Side-chain replacements in a minibinder against a DUF2007 protein

The starting design is an 81-residue helical minibinder that lies against a DUF2007 domain-containing protein from the TACK group.

Target sequence: MEVILYVKRENAEKLRNILLKDEVVSKANVIFKDAETMDKEGFYIRVMGDEEQCKKAIELSKDLAEEVTGEEREKILEIMRKEDEEMLSGFSGVFR

Starting design: SRRRELALEFLRLYKQAKSNMPEMSGFWEELFRELQAAGGNAPRIQRLEQKAERRLRQATEQQEASFLRTAIRILAELRQQ

The predicted pose of the binder on its target:
Amino acid sequence: MEVILYVKRENAEKLRNILLKDEVVSKANVIFKDAETMDKEGFYIRVMGDEEQCKKAIELSKDLAEEVTGEEREKILEIMRKEDEEMLSGFSGVFR
Amino acid sequence: SRRRELALEFLRLYKQAKSNMPEMSGFWEELFRELQAAGGNAPRIQRLEQKAERRLRQATEQQEASFLRTAIRILAELRQQ
Repeated sequence: MEVILYVKRENAEKLRNILLKDEVVSKANVIFKDAETMDKEGFYIRVMGDEEQCKKAIELSKDLAEEVTGEEREKILEIMRKEDEEMLSGFSGVFR
Repeated sequence: SRRRELALEFLRLYKQAKSNMPEMSGFWEELFRELQAAGGNAPRIQRLEQKAERRLRQATEQQEASFLRTAIRILAELRQQ
């Protein structure tokens, strides 16, 4: 399960500390991506984990960030998936 | 293939470590780049294992130690492929 959040740059470090210090959310996979990829200032945050971890990430972030849904969410996830595939193509001998 | 699965697992670990501990990004970037270049070369992968083990002995944060243990496991499995 995964959720995408959007945070403005001025709030990013505060939100990073909140998410990474929380006992539940910090055990999920939390990745920050510069929102310049979508011509926006700030960061997208991908939280990959179980339902409890994702729901808590949304709750802890509600004053600092917004949940990204719909078409924008799917576009960010596709961009990140394509980046992963590109990085894997750089591995010698691993793609066969 | 198992090698591809391990590489993807390492990529996810690398991204998470950089995101969670940005002050350590240089270490993780170098480790990742060297692994990409090493491919299936077991002696080169073993040197990366040893580098991560040395760093683990110096780690003071539980999260850093957890990431390094995971990296060592993945590298050991890759070396044996």

All structures and binding changes here are predictions, not measurements. Target residues are labelled as such, and the rest are the binder's.

Helix 1 supplies most of the interface. Arg3, Arg4 and Ala7 meet the target's hydrophobic tail, Leu8, Leu11 and Tyr14 lie along the helix preceding it, and Lys15 forms a salt bridge with target Asp84. Gln16 and Ser19 add hydrogen bonds along a target strand. From helix 2, Phe32, Leu35 and Gln36 gather around target Phe91. Each mutant is built on and compared with the working design, meaning the best so far.

1. The predicted interface for R4A with L35Y is likely worse than that of the starting design, so neither is kept. Arg4 had rested on target Phe95, and Leu35 on target Phe91. The mutant cannot be placed reliably, and either replacement could be responsible.

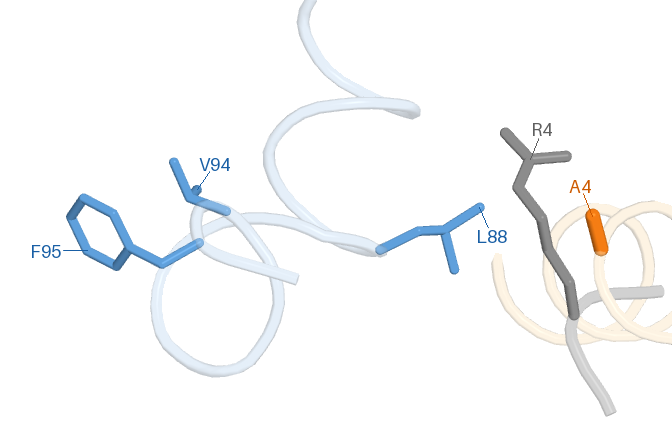
R4A, with the old side chain gray, the new one orange and target Leu88, Val94 and Phe95 blue. Here and below, any dashes link polar atoms that lie close in one sampled model; a bond that most other predictions lack is treated as absent in the text.

2. What L11Y does to predicted binding is reduce it, and leucine stays. Leu11 sits against target Asp84, Met87 and Leu88. A tyrosine ring may be too bulky there, though there is no trustworthy model of the mutant complex to check.

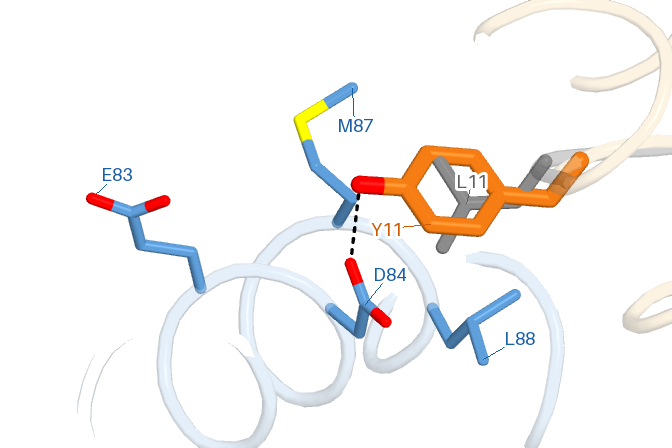
L11Y beside target Glu83, Asp84, Met87 and Leu88.

3. The R12F mutant is predicted to be a stronger binder and becomes the working design. On helix 1, Arg12 only grazes target Asn29, and Phe12 only grazes target Asn29 and Asp84. Such light contacts do not explain the gain.

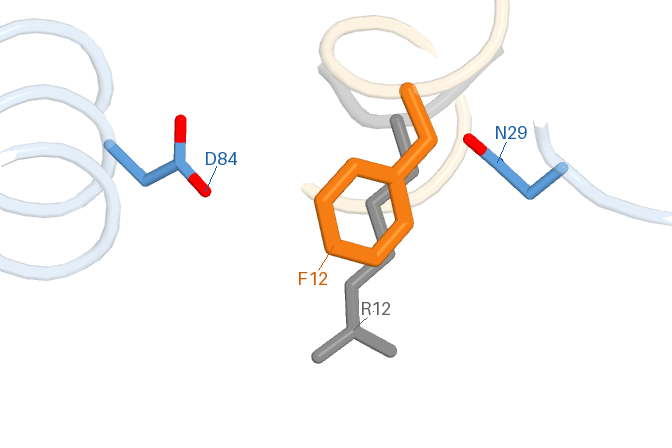
R12F with target Asn29 and Asp84.

4. The modelled interface for L78V, on helix 4, is likely worse, so Leu78 stays. Valine makes firmer contact with target Phe95 than leucine does, but Gln36 loses its hydrogen bonds to the backbone of target Met87 and Ser92. The cost may come from a shift in how the bundle sits.

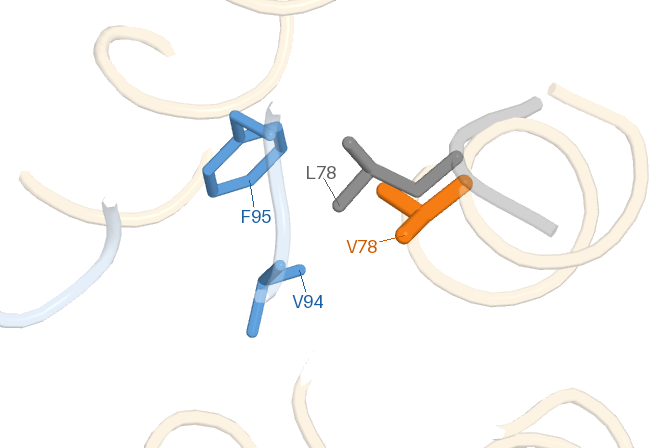
L78V near target Val94 and Phe95.

5. Together, L8F and N20D sharply reduce predicted binding, and both are dropped. On helix 1, Leu8 had brushed target Leu88 and Asn20 had leaned on target Leu20. Crowding by the ring or a charge beside a hydrophobic side chain could hurt, but no dependable pose emerges to tell which.

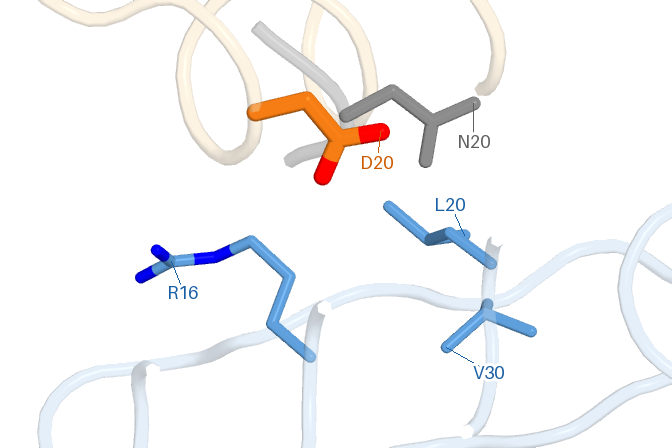
N20D with target Arg16, Leu20 and Val30.

6. The mutant carrying S66R and F67Y is predicted to be a far stronger binder, and both go forward. Neither helix 4 position had a steady target contact. Now Arg66 hydrogen-bonds to target Ser26 and Tyr67 lightly touches target Leu20, while Ser1 and Arg4 gain hydrogen bonds to the backbone of the target's tail. The credit cannot be divided between the two.

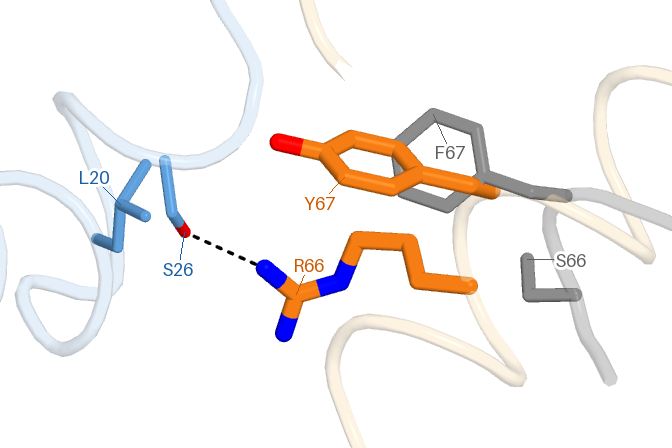
S66R and F67Y with target Leu20 and Ser26.

7. The computed interface for S1R with Q16V is likely far worse, and the pair is discarded. At the N-terminus, Arg1 loses serine's hydrogen bond to the backbone of target Arg96. Val16 still touches the strand, but its nonpolar side chain cannot make glutamine's hydrogen bonds to target Asn29 and Val30. Either loss could matter.

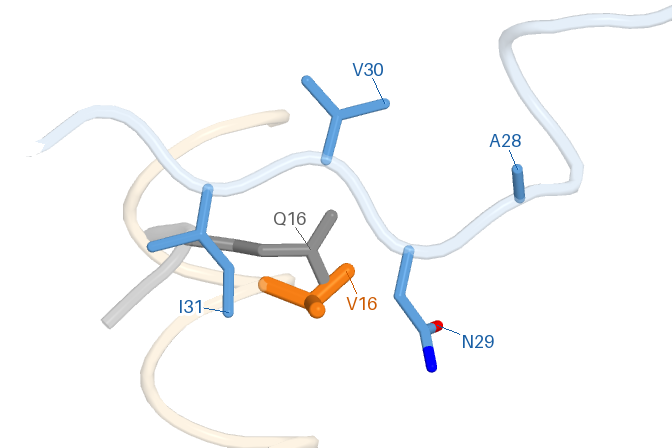
Q16V against target Ala28, Asn29, Val30 and Ile31.

8. What L11V does to predicted binding is improve it, so it joins the working design. Valine keeps leucine's contacts with target Asp84 and Met87, and Gln36 regains a backbone hydrogen bond to target Ser92, although Arg4 and Leu78 lose some contact with the tail. A smaller side chain may let the helices settle together better.

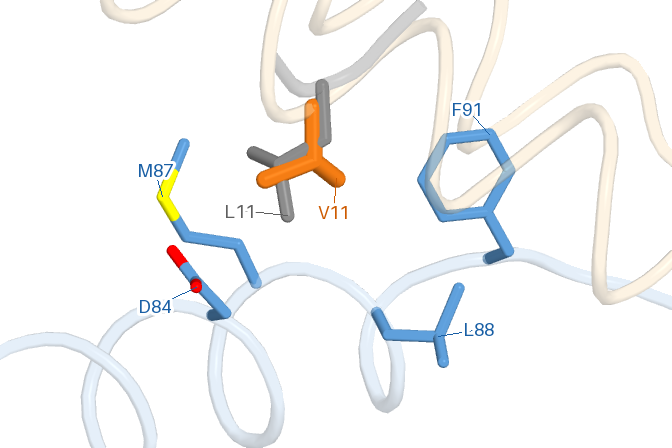
L11V among target Asp84, Met87, Leu88 and Phe91.

9. The mutant with F12Q and Q36R is expected to be a far weaker binder and is set aside. In the working design Phe12 now rests on target Met48, whereas Gln12 only skims that area. Arg36 loses glutamine's hydrogen bond to the backbone of target Met87 but keeps the other contacts. This pair alone cannot assign the blame.

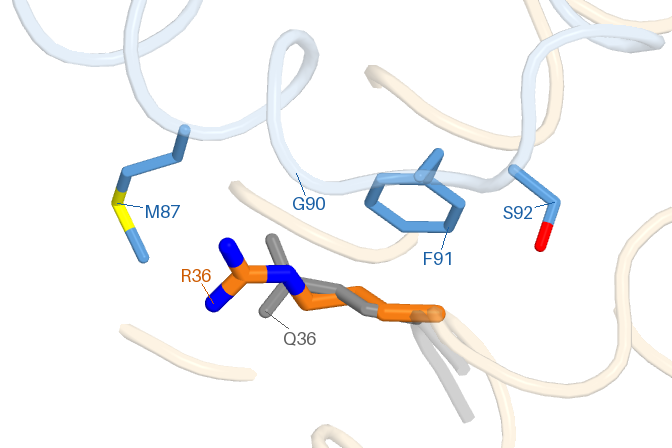
Q36R with target Met87, Gly90, Phe91 and Ser92.

10. The predicted interface for R4M is likely worse, so Arg4 stays. Arginine forms a salt bridge with target Glu85 while lying across target Leu88 and Phe95. Methionine keeps only the last of these, suggesting that a hydrophobic chain without the charge does just part of the job.

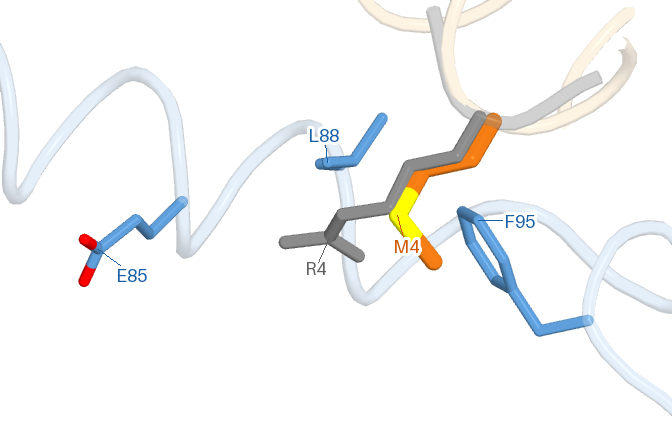
R4M beside target Glu85, Leu88 and Phe95.

11. R3Y does essentially nothing to predicted binding and is not adopted. Tyrosine trades arginine's contact with target Phe95 for target Phe91, Gly93 and Val94, and Arg4 also slips off target Phe95. Touching more residues need not improve an interface.

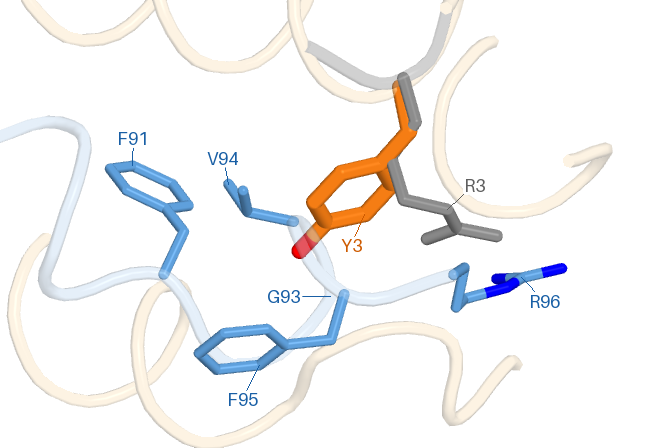
R3Y with target Phe91, Gly93, Val94 and Phe95.

12. The V11W mutant is modelled as a far weaker binder, so Val11 stays. Tryptophan keeps valine's contacts and even adds a hydrogen bond to target Asp84. However, Tyr14 and Lys15 come off target Met87, and Lys15 loses its salt bridge with target Glu83. The large ring probably wedges its neighbours away, consistent with the tyrosine result.

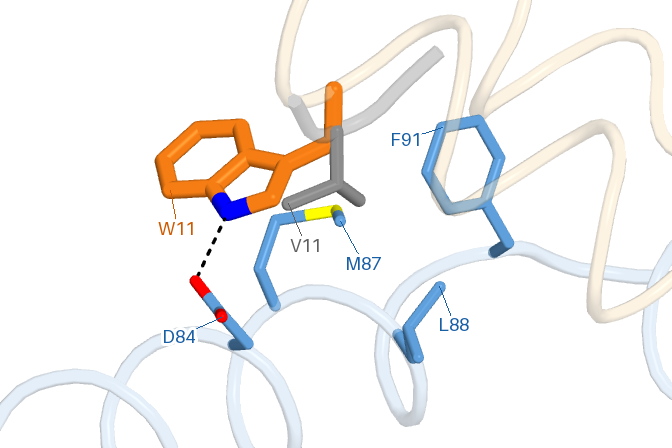
V11W among target Asp84, Met87, Leu88 and Phe91.

13. The computed interface for Q36R alone is likely equal to that of the working design, which keeps Gln36. Arginine again gives up the hydrogen bond to target Met87 while preserving the packing on target Gly90 and Phe91 and the backbone bond to target Ser92. This points to F12Q as the main problem in mutant 9.

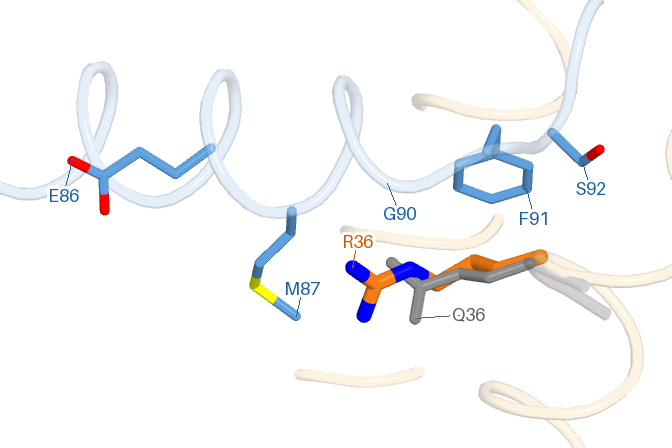
Q36R near target Glu86, Met87, Gly90, Phe91 and Ser92.

14. What Q36Y does to predicted binding is reduce it, and it is dropped. Tyrosine still lies on target Gly90 and Phe91, but swaps the hydrogen bonds to target Met87 and Ser92 for one to the backbone of target Gly90. Since arginine is tolerated, the bond to target Ser92 may be the costlier loss.

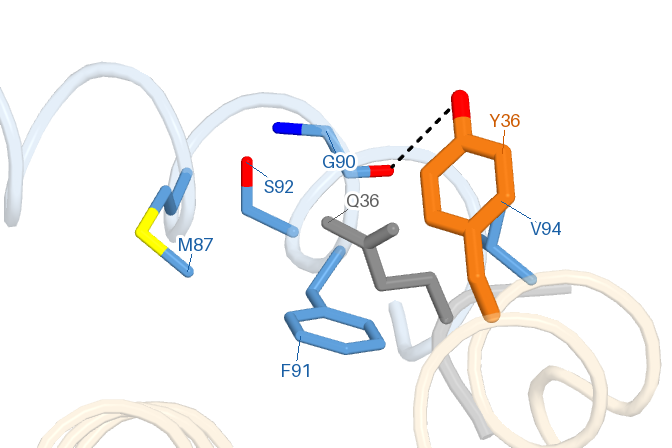
Q36Y with target Met87, Gly90, Phe91 and Ser92.

15. The L35F mutant is predicted to be a weaker binder, so Leu35 stays. Both side chains sit against target Phe91 and nothing else changes detectably, so the contacts leave this result unexplained.

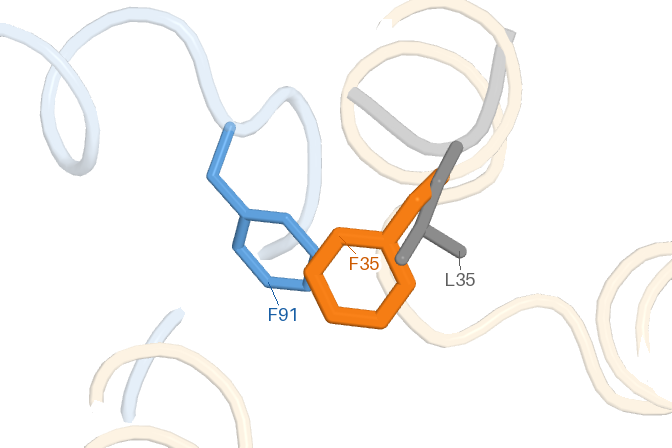
L35F against target Phe91.

16. The modelled interface for F12V is likely far worse, and Phe12 is retained. Valine touches target Asn29 instead of target Met48, while Lys15 and Ser19 lose packing on target Ile31 and Phe32, respectively. With arginine and glutamine also inferior, this position seems to need both reach and a broad nonpolar face.

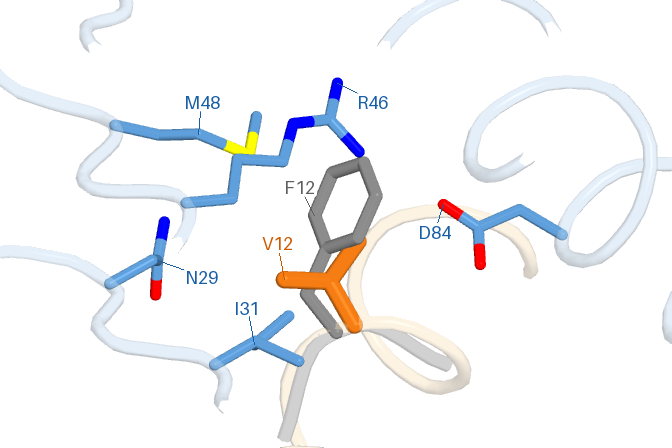
F12V with target Asn29, Ile31, Arg46, Met48 and Asp84.

17. Combining S1Q with Q36Y reduces predicted binding, and neither is kept. Ser1 had only brushed the target's tail, and Gln1 finds no stable partner. Tyr36 again lacks the hydrogen bonds to target Met87 and Ser92. Q36Y alone also scores a loss, so it could account for this one.

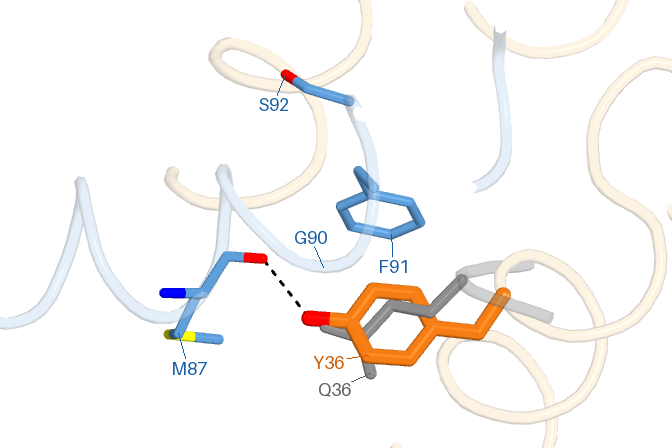
Q36Y beside target Met87, Gly90, Phe91 and Ser92.

18. The A7L mutant is no different from the working design in predicted binding, so Ala7 stays. Alanine touches target Phe91 and Phe95, and leucine only the former. Arg4 and Gln36 also shed some contacts, at no evident net cost.

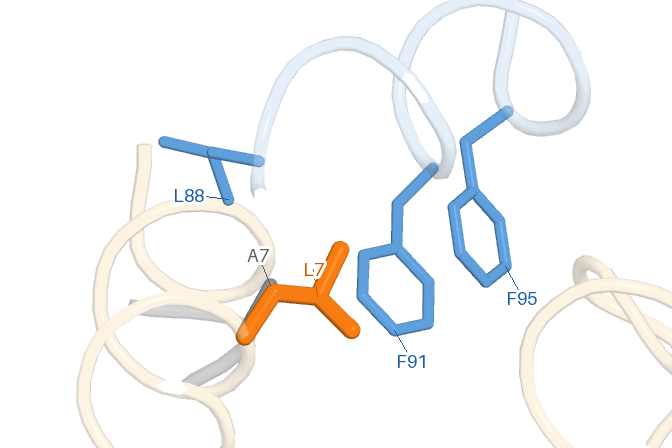
A7L with target Leu88, Phe91 and Phe95.

19. The predicted interface for R3A is likely equal to that of the working design, which keeps Arg3. Alanine still meets target Phe95, and the backbones of Gln36 and Ala37 gain hydrogen bonds to target Ser92. Along with R3Y, this suggests the side chain here matters little.

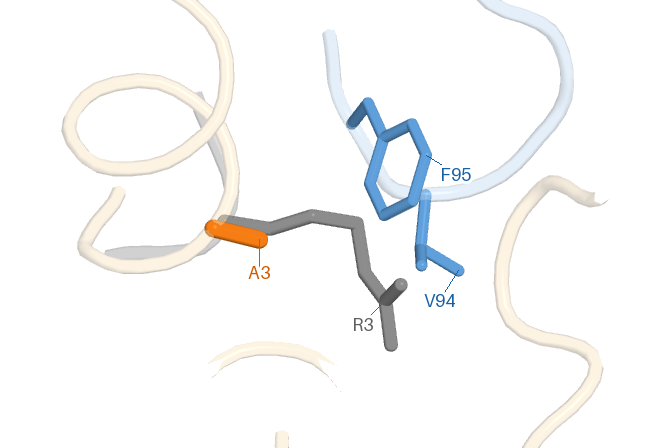
R3A near target Val94 and Phe95.

The best design overall is mutant 8, carrying L11V, R12F, S66R and F67Y. It is predicted to bind far better than the start, with a confidently modelled interface.

Final design: SRRRELALEFVFLYKQAKSNMPEMSGFWEELFRELQAAGGNAPRIQRLEQKAERRLRQATEQQEARYLRTAIRILAELRQQ

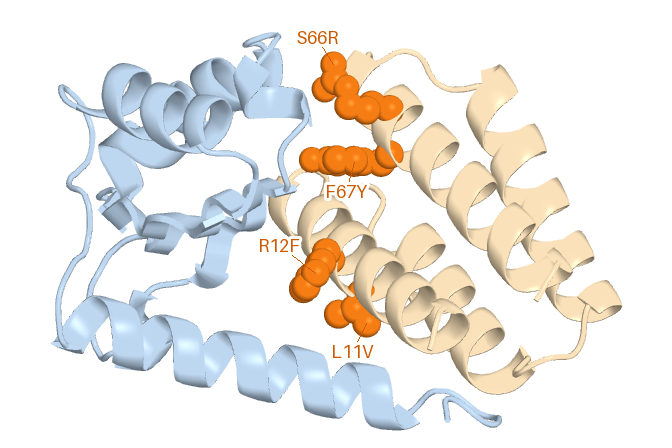
The final complex, with the target pale blue, the binder pale orange and side chains that differ from the start as orange spheres.

So what does this target want? The predictions favor a closely fitted helix 1, with a small hydrophobic residue at position 11 against target Asp84 and Met87, and phenylalanine at 12 reaching target Met48. Around these they favor positive charges, Arg4 for target Glu85 and Lys15 for target Glu83 and Asp84, plus polar residues at 16, 19 and 20 that hydrogen-bond along the target's strand.

The favored design covers target Met87 and Phe91 using Ala7, Tyr14, Phe32 and Leu35, with a flexible glutamine or arginine at 36. Arg66 and Tyr67 are favored as a pair, although neither holds a steady target contact in the final model. Position 3 is permissive, and 7 accepts alanine or leucine.

The predictions disfavor large rings at 11, short or polar side chains at 12, aromatics at 35 and 36, valine at 78 and loss of the charge at 4. Phe8, Val16 and Asp20 also deserve caution, though each appears only alongside another replacement.